Student: The target is large ribosomal subunit protein bL21 from Actinomycetes.

Target sequence: MSIQVVYAIVKAGGRQEKVSVGDVVVVDKLAGEIGDEVTLAPVMLVDGDAVTTAAADLAKSSVKAEIIGDEKGPKINILKFKNKTGFRKRQGHRAQLTAVKVTAIK

Starting binder: DEARERLIRLLARIIERLTRIIIALYDQEDRYEMALDFAEDYVEERARRGSRRAQRALRRIERAERRVERIYDALIRIVARMLARALAALKRLQ

Backbone model:
């Protein structure tokens, strides 16, 4: 009996995340309501022993997910560094996020 | 059978590590690209208005962007090939 390894790496909220079907991923705030389908852009796809990284080949694939709610980003640790304003500017994101559940990887 | 199971567990660990390396390479590439995009935005309008110093800076930034892309694409392809070989080995054992 063979076990099929299927996952993707997606760019989500300024970071790369490994996702499989059923995983919850937190991304930058999306327009839409709970239950809406969204498409995430993979940077790498793994299907069994096939690893896809070429953009032309990835354009034929998709990562589908469903909006499940809003999230807030992690609080930046500022206990010792009150001059961390440059840190806030490096991402420009942490105010609002959306949680999505991966429903299909093709 | 015990040796086979140990090899399967070893390959699983290798696959996870290689995946994490690829993620780190993509994350680091993004950091370089973001810094270069910021620098480009800073000088682009001045270059458009004819500042030769800004025009030279813009060309350097564009060259750096292409270099970052080439370097990280090459590194990611190397690690992705290692990952594919580990996945193929795992598939053969199962």
């Amino acid at each position: 009996m063979s076990i099929q390894v299927v996952y993707a790496i997606v760019k989500a909220g300024g970071r790369q995340e490994k996702v499989s079907v059923g995983d919850v991923v937190v991304v930058d705030k999306l327009a839409g309501e709970i239950g809406d389908e969204v498409t995430l852009a993979p940077v790498m796809l793994v299907d069994g022993d096939a690893v896809t990284t070429a953009a032309a080949d990835l354009a034929k694939s998709s990562v589908k997910a469903e909006i499940i709610g809003d999230e807030k980003g992690p609080k930046i640790n500022i206990l010792k560094f009150k001059n961390k304003t440059g840190f806030r500017k490096r991402q420009g994101h942490r105010a609002q996020l959306t949680a999505v559940k991966v429903t299909a990887i093709k | 059978d015990e040796a086979r199971e140990r090899l399967i567990r070893l390959l699983a660990r290798i696959i996870e590590r290689l995946t994490r390396i690829i993620i780190a390479l993509y994350d680091q590439e993004d950091r370089y690209e973001m810094a270069l995009d910021f620098a480009e935005d800073y000088v682009e309008e001045r270059a458009r208005r004819g500042s030769r110093r800004a025009q030279r800076a813009l060309r350097r930034i564009e060259r750096a962007e292409r270099r970052v892309e080439r370097i990280y694409d090459a590194l990611i392809r190397i690690v992705a090939r290692m990952l594919a070989r580990a996945l193929a080995a795992l598939k053969r054992l199962q």

Tutor: Every structure and change in binding here is a prediction, not a measurement.

Student: Weaker or stronger: the binder with T19S?

Tutor: Much weaker, by prediction. On the binder's first helix, T19 hydrogen-bonds to target Y7 and rests against Y7 and K18. Serine keeps the bond but loses the packing, suggesting that threonine's methyl group matters. Binder L83 also loses contact with target M44.

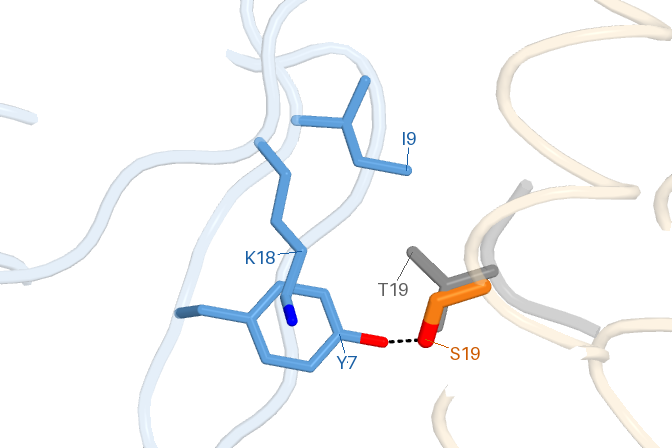
T19S beside target Y7, I9 and K18, with the old side chain gray, the new one orange and target residues blue. Throughout, dashed lines are the polar contacts of just the one model drawn; only those that persist from model to model count as bonds in the text.

Student: Is it true that D30S with L83V would leave binding unaffected?

Tutor: No, predicted binding drops sharply. Serine gives up D30's salt bridge to target K11 and hydrogen bond to Q16. On the second helix, the shorter valine loses L83's packing against target M44 and V51. Either loss could be responsible.

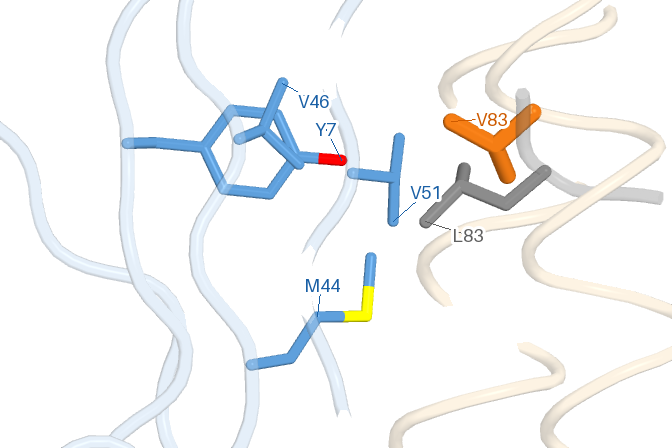
L83V with target Y7, M44, V46 and V51.

Student: Do D30S, M34L and L87N together push affinity up or down?

Tutor: Far down, in the model, and the design has no reliable bound position. M34 has no steady target contact, so the likelier causes are losing D30's charge and putting a polar group where L87 meets target V5, V46 and D49.

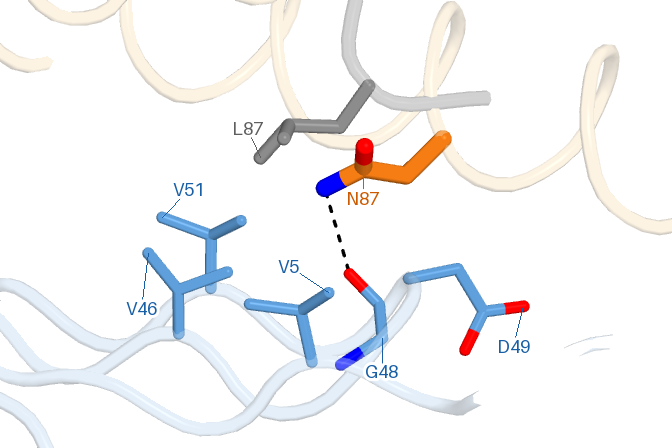
L87N with target V5, V46, G48, D49 and V51.

Student: True or false: I15P with L83Q makes a weaker binder.

Tutor: True, it is predicted to be far weaker, and its placement is uncertain. Binder I15 only grazes target Y7, but proline may disrupt the first helix, while glutamine may suit target M44 and V51 less than leucine does.

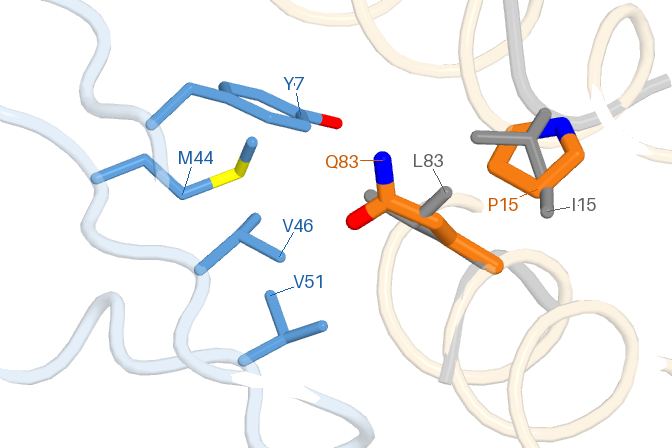
L83Q and I15P laid onto the parent's pose, with target Y7, M44, V46 and V51.

Student: Would Y26L make the binder better?

Tutor: Probably, yes: predicted binding improves, and this becomes the parent sequence. On the first helix, Y26 lies against target Q16 and V43 and hydrogen-bonds to the V43 backbone. Leucine keeps only the Q16 contact, so the contacts don't explain the gain.

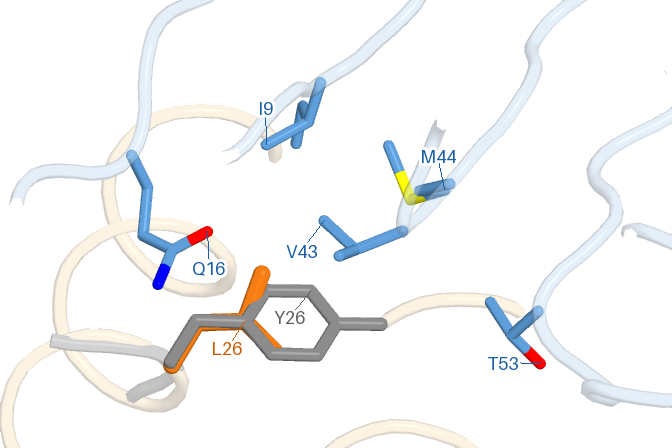
Y26L with target I9, Q16, V43, M44 and T53.

Student: Is binding impaired by L83Y, A84N and L87Q together?

Tutor: Yes, severely, in the prediction, with no dependable bound arrangement. In the parent sequence, these second-helix residues cover a largely hydrophobic patch including target V5, V46 and V51. Larger, more polar replacements plausibly fit it poorly, though none can be singled out.

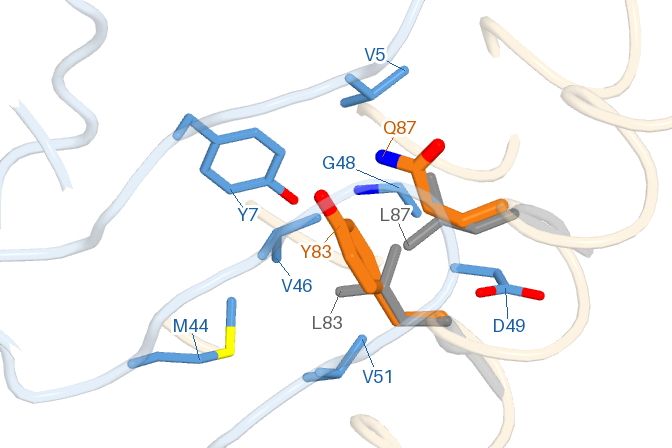
L87Q and L83Y laid onto the parent's pose, with target residues including V5, M44, V46 and V51.

Student: Weaker or stronger with D30E and I76F?

Tutor: Weaker, as modelled. Glutamate keeps the bonds to target K11 and Q16, and phenylalanine gains packing against target M44 and T53. However, binder L87 loses target V46, so the added bulk may shift the second helix.

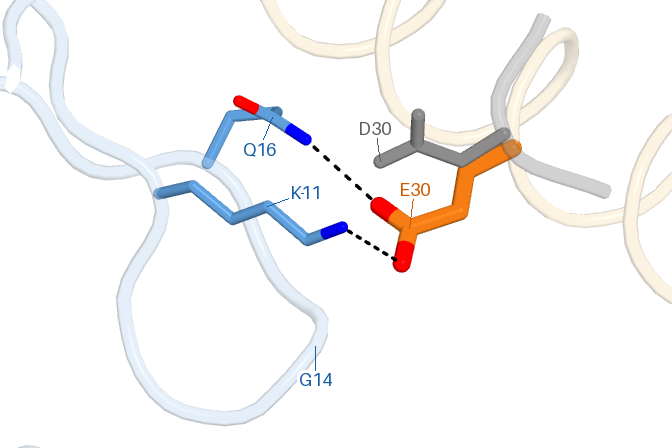
D30E with target K11, G14 and Q16.

Student: Is it true that L25F with D27N would leave binding unaffected?

Tutor: No, predicted binding rises, and both mutations join the parent sequence. Position 25 has no steady target contact either way. Asparagine, like aspartate, touches target Q16 and hydrogen-bonds to its backbone. Binder L26 now reaches target V43, which may help, but neither mutation can take the credit alone.

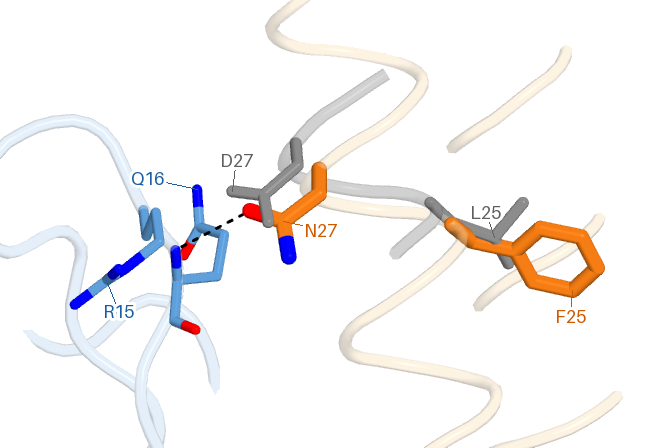
D27N and L25F with target R15 and Q16.

Student: In your view, does I76V push affinity up or down?

Tutor: Neither direction, the prediction suggests, so the parent sequence stays. Both side chains merely brush target T53, so trimming one carbon probably costs little.

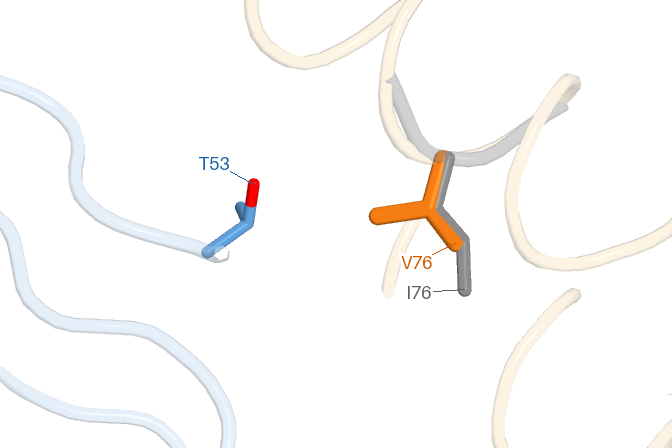
I76V with target T53.

Student: True or false: E5M with I76V weakens binding.

Tutor: False; computed binding barely shifts, and neither is kept. Binder position 5 makes no lasting target contact as glutamate or methionine, and V76 again only skims target T53.

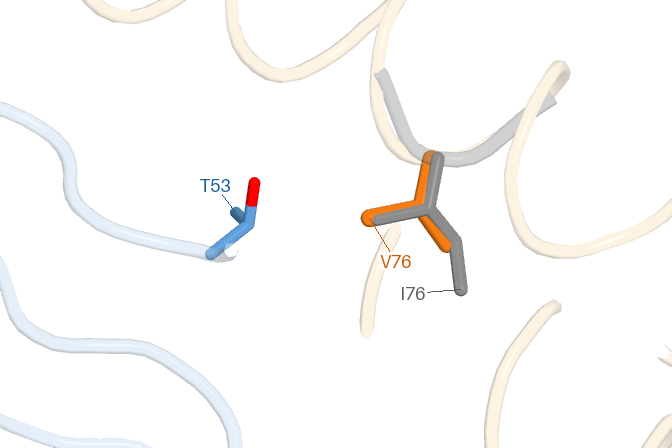
I76V beside target T53.

Student: Would A84R make the binder better?

Tutor: Probably not; predicted binding looks unchanged, so A84 stays. Arginine retains the contact with target V51 and adds a hydrogen bond to its backbone. The cost of ordering a long, flexible side chain may offset that bond.

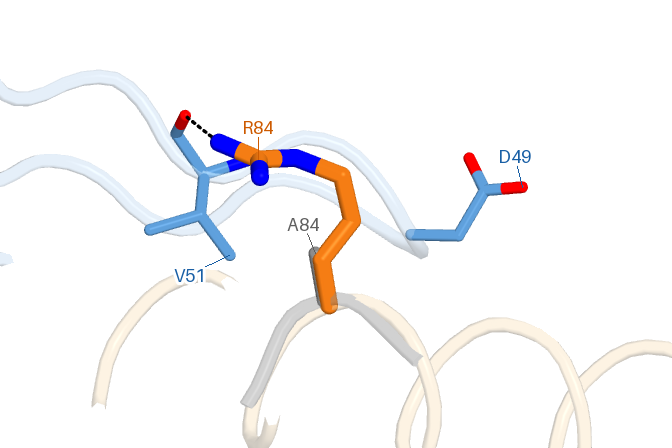
A84R with target D49 and V51.

Student: Is binding impaired by A35L with E62A?

Tutor: No, it is predicted to be preserved, though neither is carried forward. These positions, one on each binder helix, have no steady contact with the target before or after.

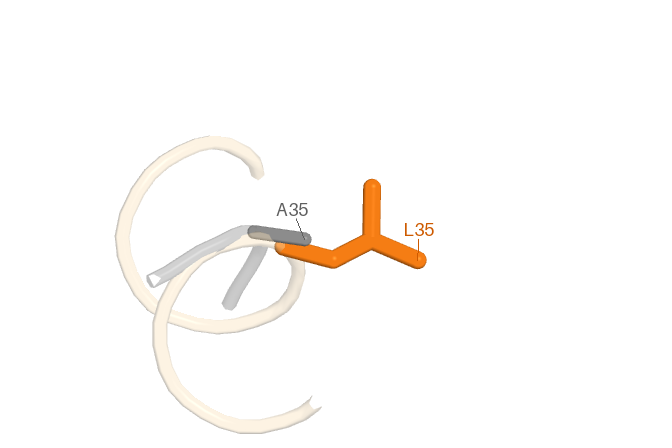
A35L, with no target residue close enough to draw.

Student: Weaker or stronger with D30W, A88K and Q94F?

Tutor: Far weaker, by prediction. Tryptophan lies against target K11 and G14 but loses the salt bridge to K11 and the hydrogen bond to Q16. Binder K88 gains packing against target D49, and F94, at the binder's end, extends the contact with target S2 to M1 and I3. The lost polar bonds may outweigh these additions, although the mutations aren't separated.

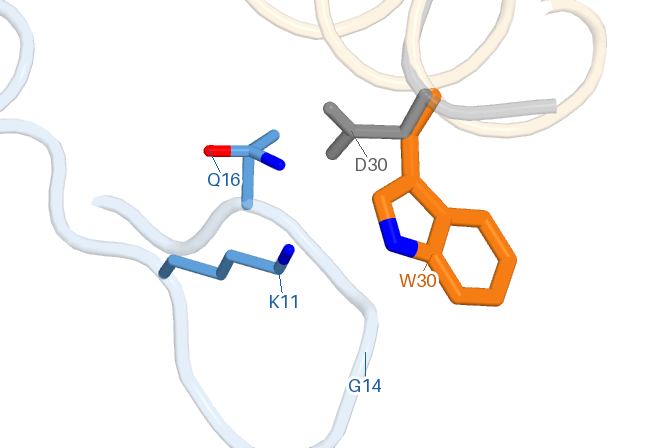
D30W with target K11, G14 and Q16.

Student: Is it true that A12L, E29Q and L93A would leave binding unaffected?

Tutor: No, binding is expected to rise, and all three enter the parent sequence. On the first helix, leucine reaches hydrophobic target I3, which alanine does not. Binder positions 29 and 93 still make no steady contact, while binder Q94 now touches I3 and hydrogen-bonds to its backbone. Engaging I3 is a plausible cause, but the gain belongs to the set.

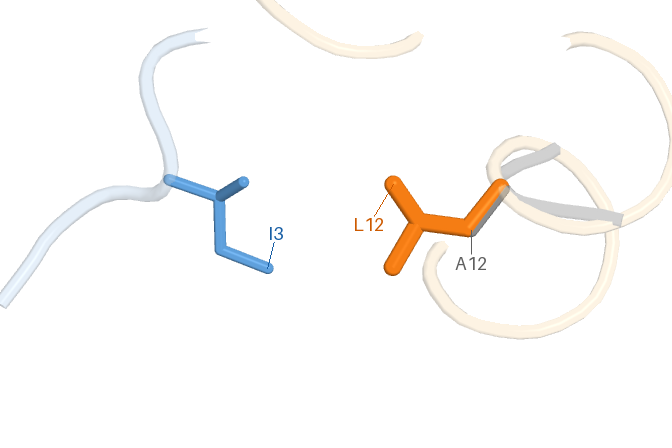
A12L with target I3.

Student: Does L83F push affinity up or down?

Tutor: Far down, in the model. L83 here contacts target V51, and phenylalanine adds Y7, M44 and V46. Binder I15 gains target V5, yet binder L87 loses V46. Despite touching more, the ring may crowd its neighbor out of place.

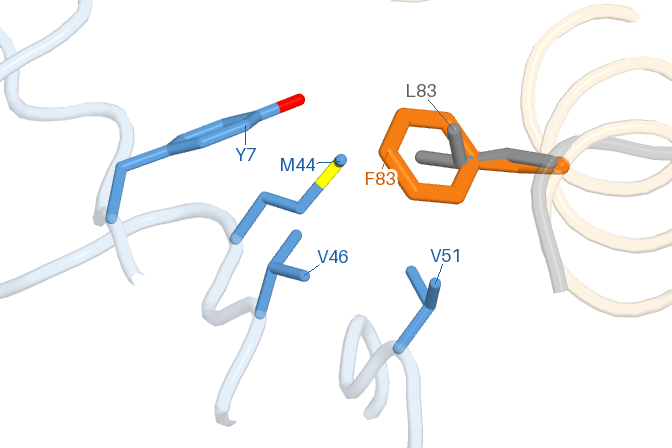
L83F with target Y7, M44, V46 and V51.

Student: True or false: K91Q makes a weaker binder.

Tutor: False; predicted binding hardly moves, and K91 stays. Near the end of the second helix, a salt bridge to target D49 gives way to simple packing, so that charge pair seems to contribute little.

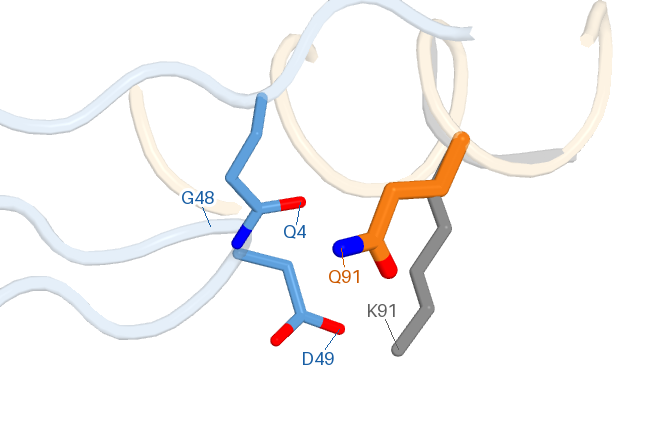
K91Q with target Q4, G48 and D49.

Student: Would T19I make the binder better?

Tutor: Probably not; predicted binding looks far worse. Isoleucine sits against target Y7 and K18 but cannot make the hydrogen bond to Y7. Binder L12, I23 and L87 also lose target I3, I9 and V5, respectively. Taken with T19S, this suggests the site needs both threonine's hydroxyl and its compact, branched shape.

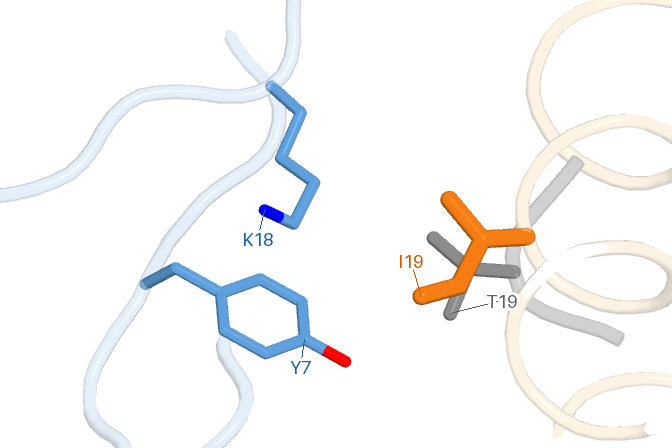
T19I with target Y7 and K18.

Student: Which design is best overall?

Tutor: The one carrying A12L, L25F, Y26L, D27N, E29Q and L93A. It is predicted to bind far better than the start, with a confidently modelled interface.

Final sequence: DEARERLIRLLLRIIERLTRIIIAFLNQQDRYEMALDFAEDYVEERARRGSRRAQRALRRIERAERRVERIYDALIRIVARMLARALAALKRAQ

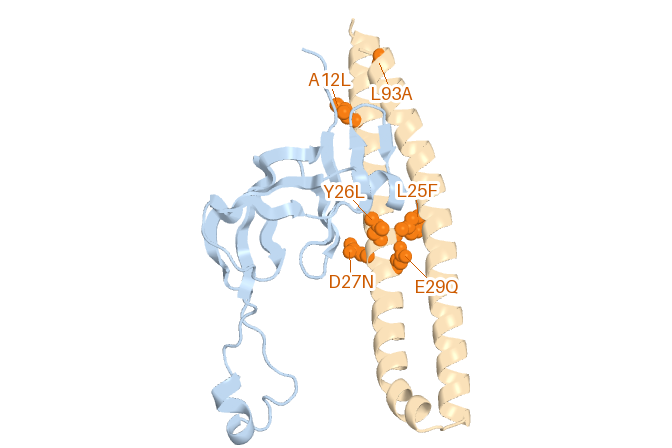
The final complex, with the target pale blue, the binder pale orange and side chains that differ from the start as orange spheres.

Student: What does this target want from a binder?

Tutor: On the first helix, the predictions favor threonine at 19 against target Y7, and aspartate at 30 pairing with target K11 and Q16, though D30 only changes alongside other mutations. Leucine is preferred to tyrosine at 26, beside the untested I22 and I23; together they cover target I9, Q16, V43 and M44. Binder L12 against target I3 and N27 against target Q16 each belong to a favorable combination.

On the second helix, they favor leucines at 83 and 87 over target V5, V46 and V51. They disfavor serine or isoleucine at 19, phenylalanine at 83, and combinations that shrink those leucines, make them polar, remove D30's charge or put proline in a helix. Extra contacts alone don't ensure better predicted binding, especially when existing ones are lost.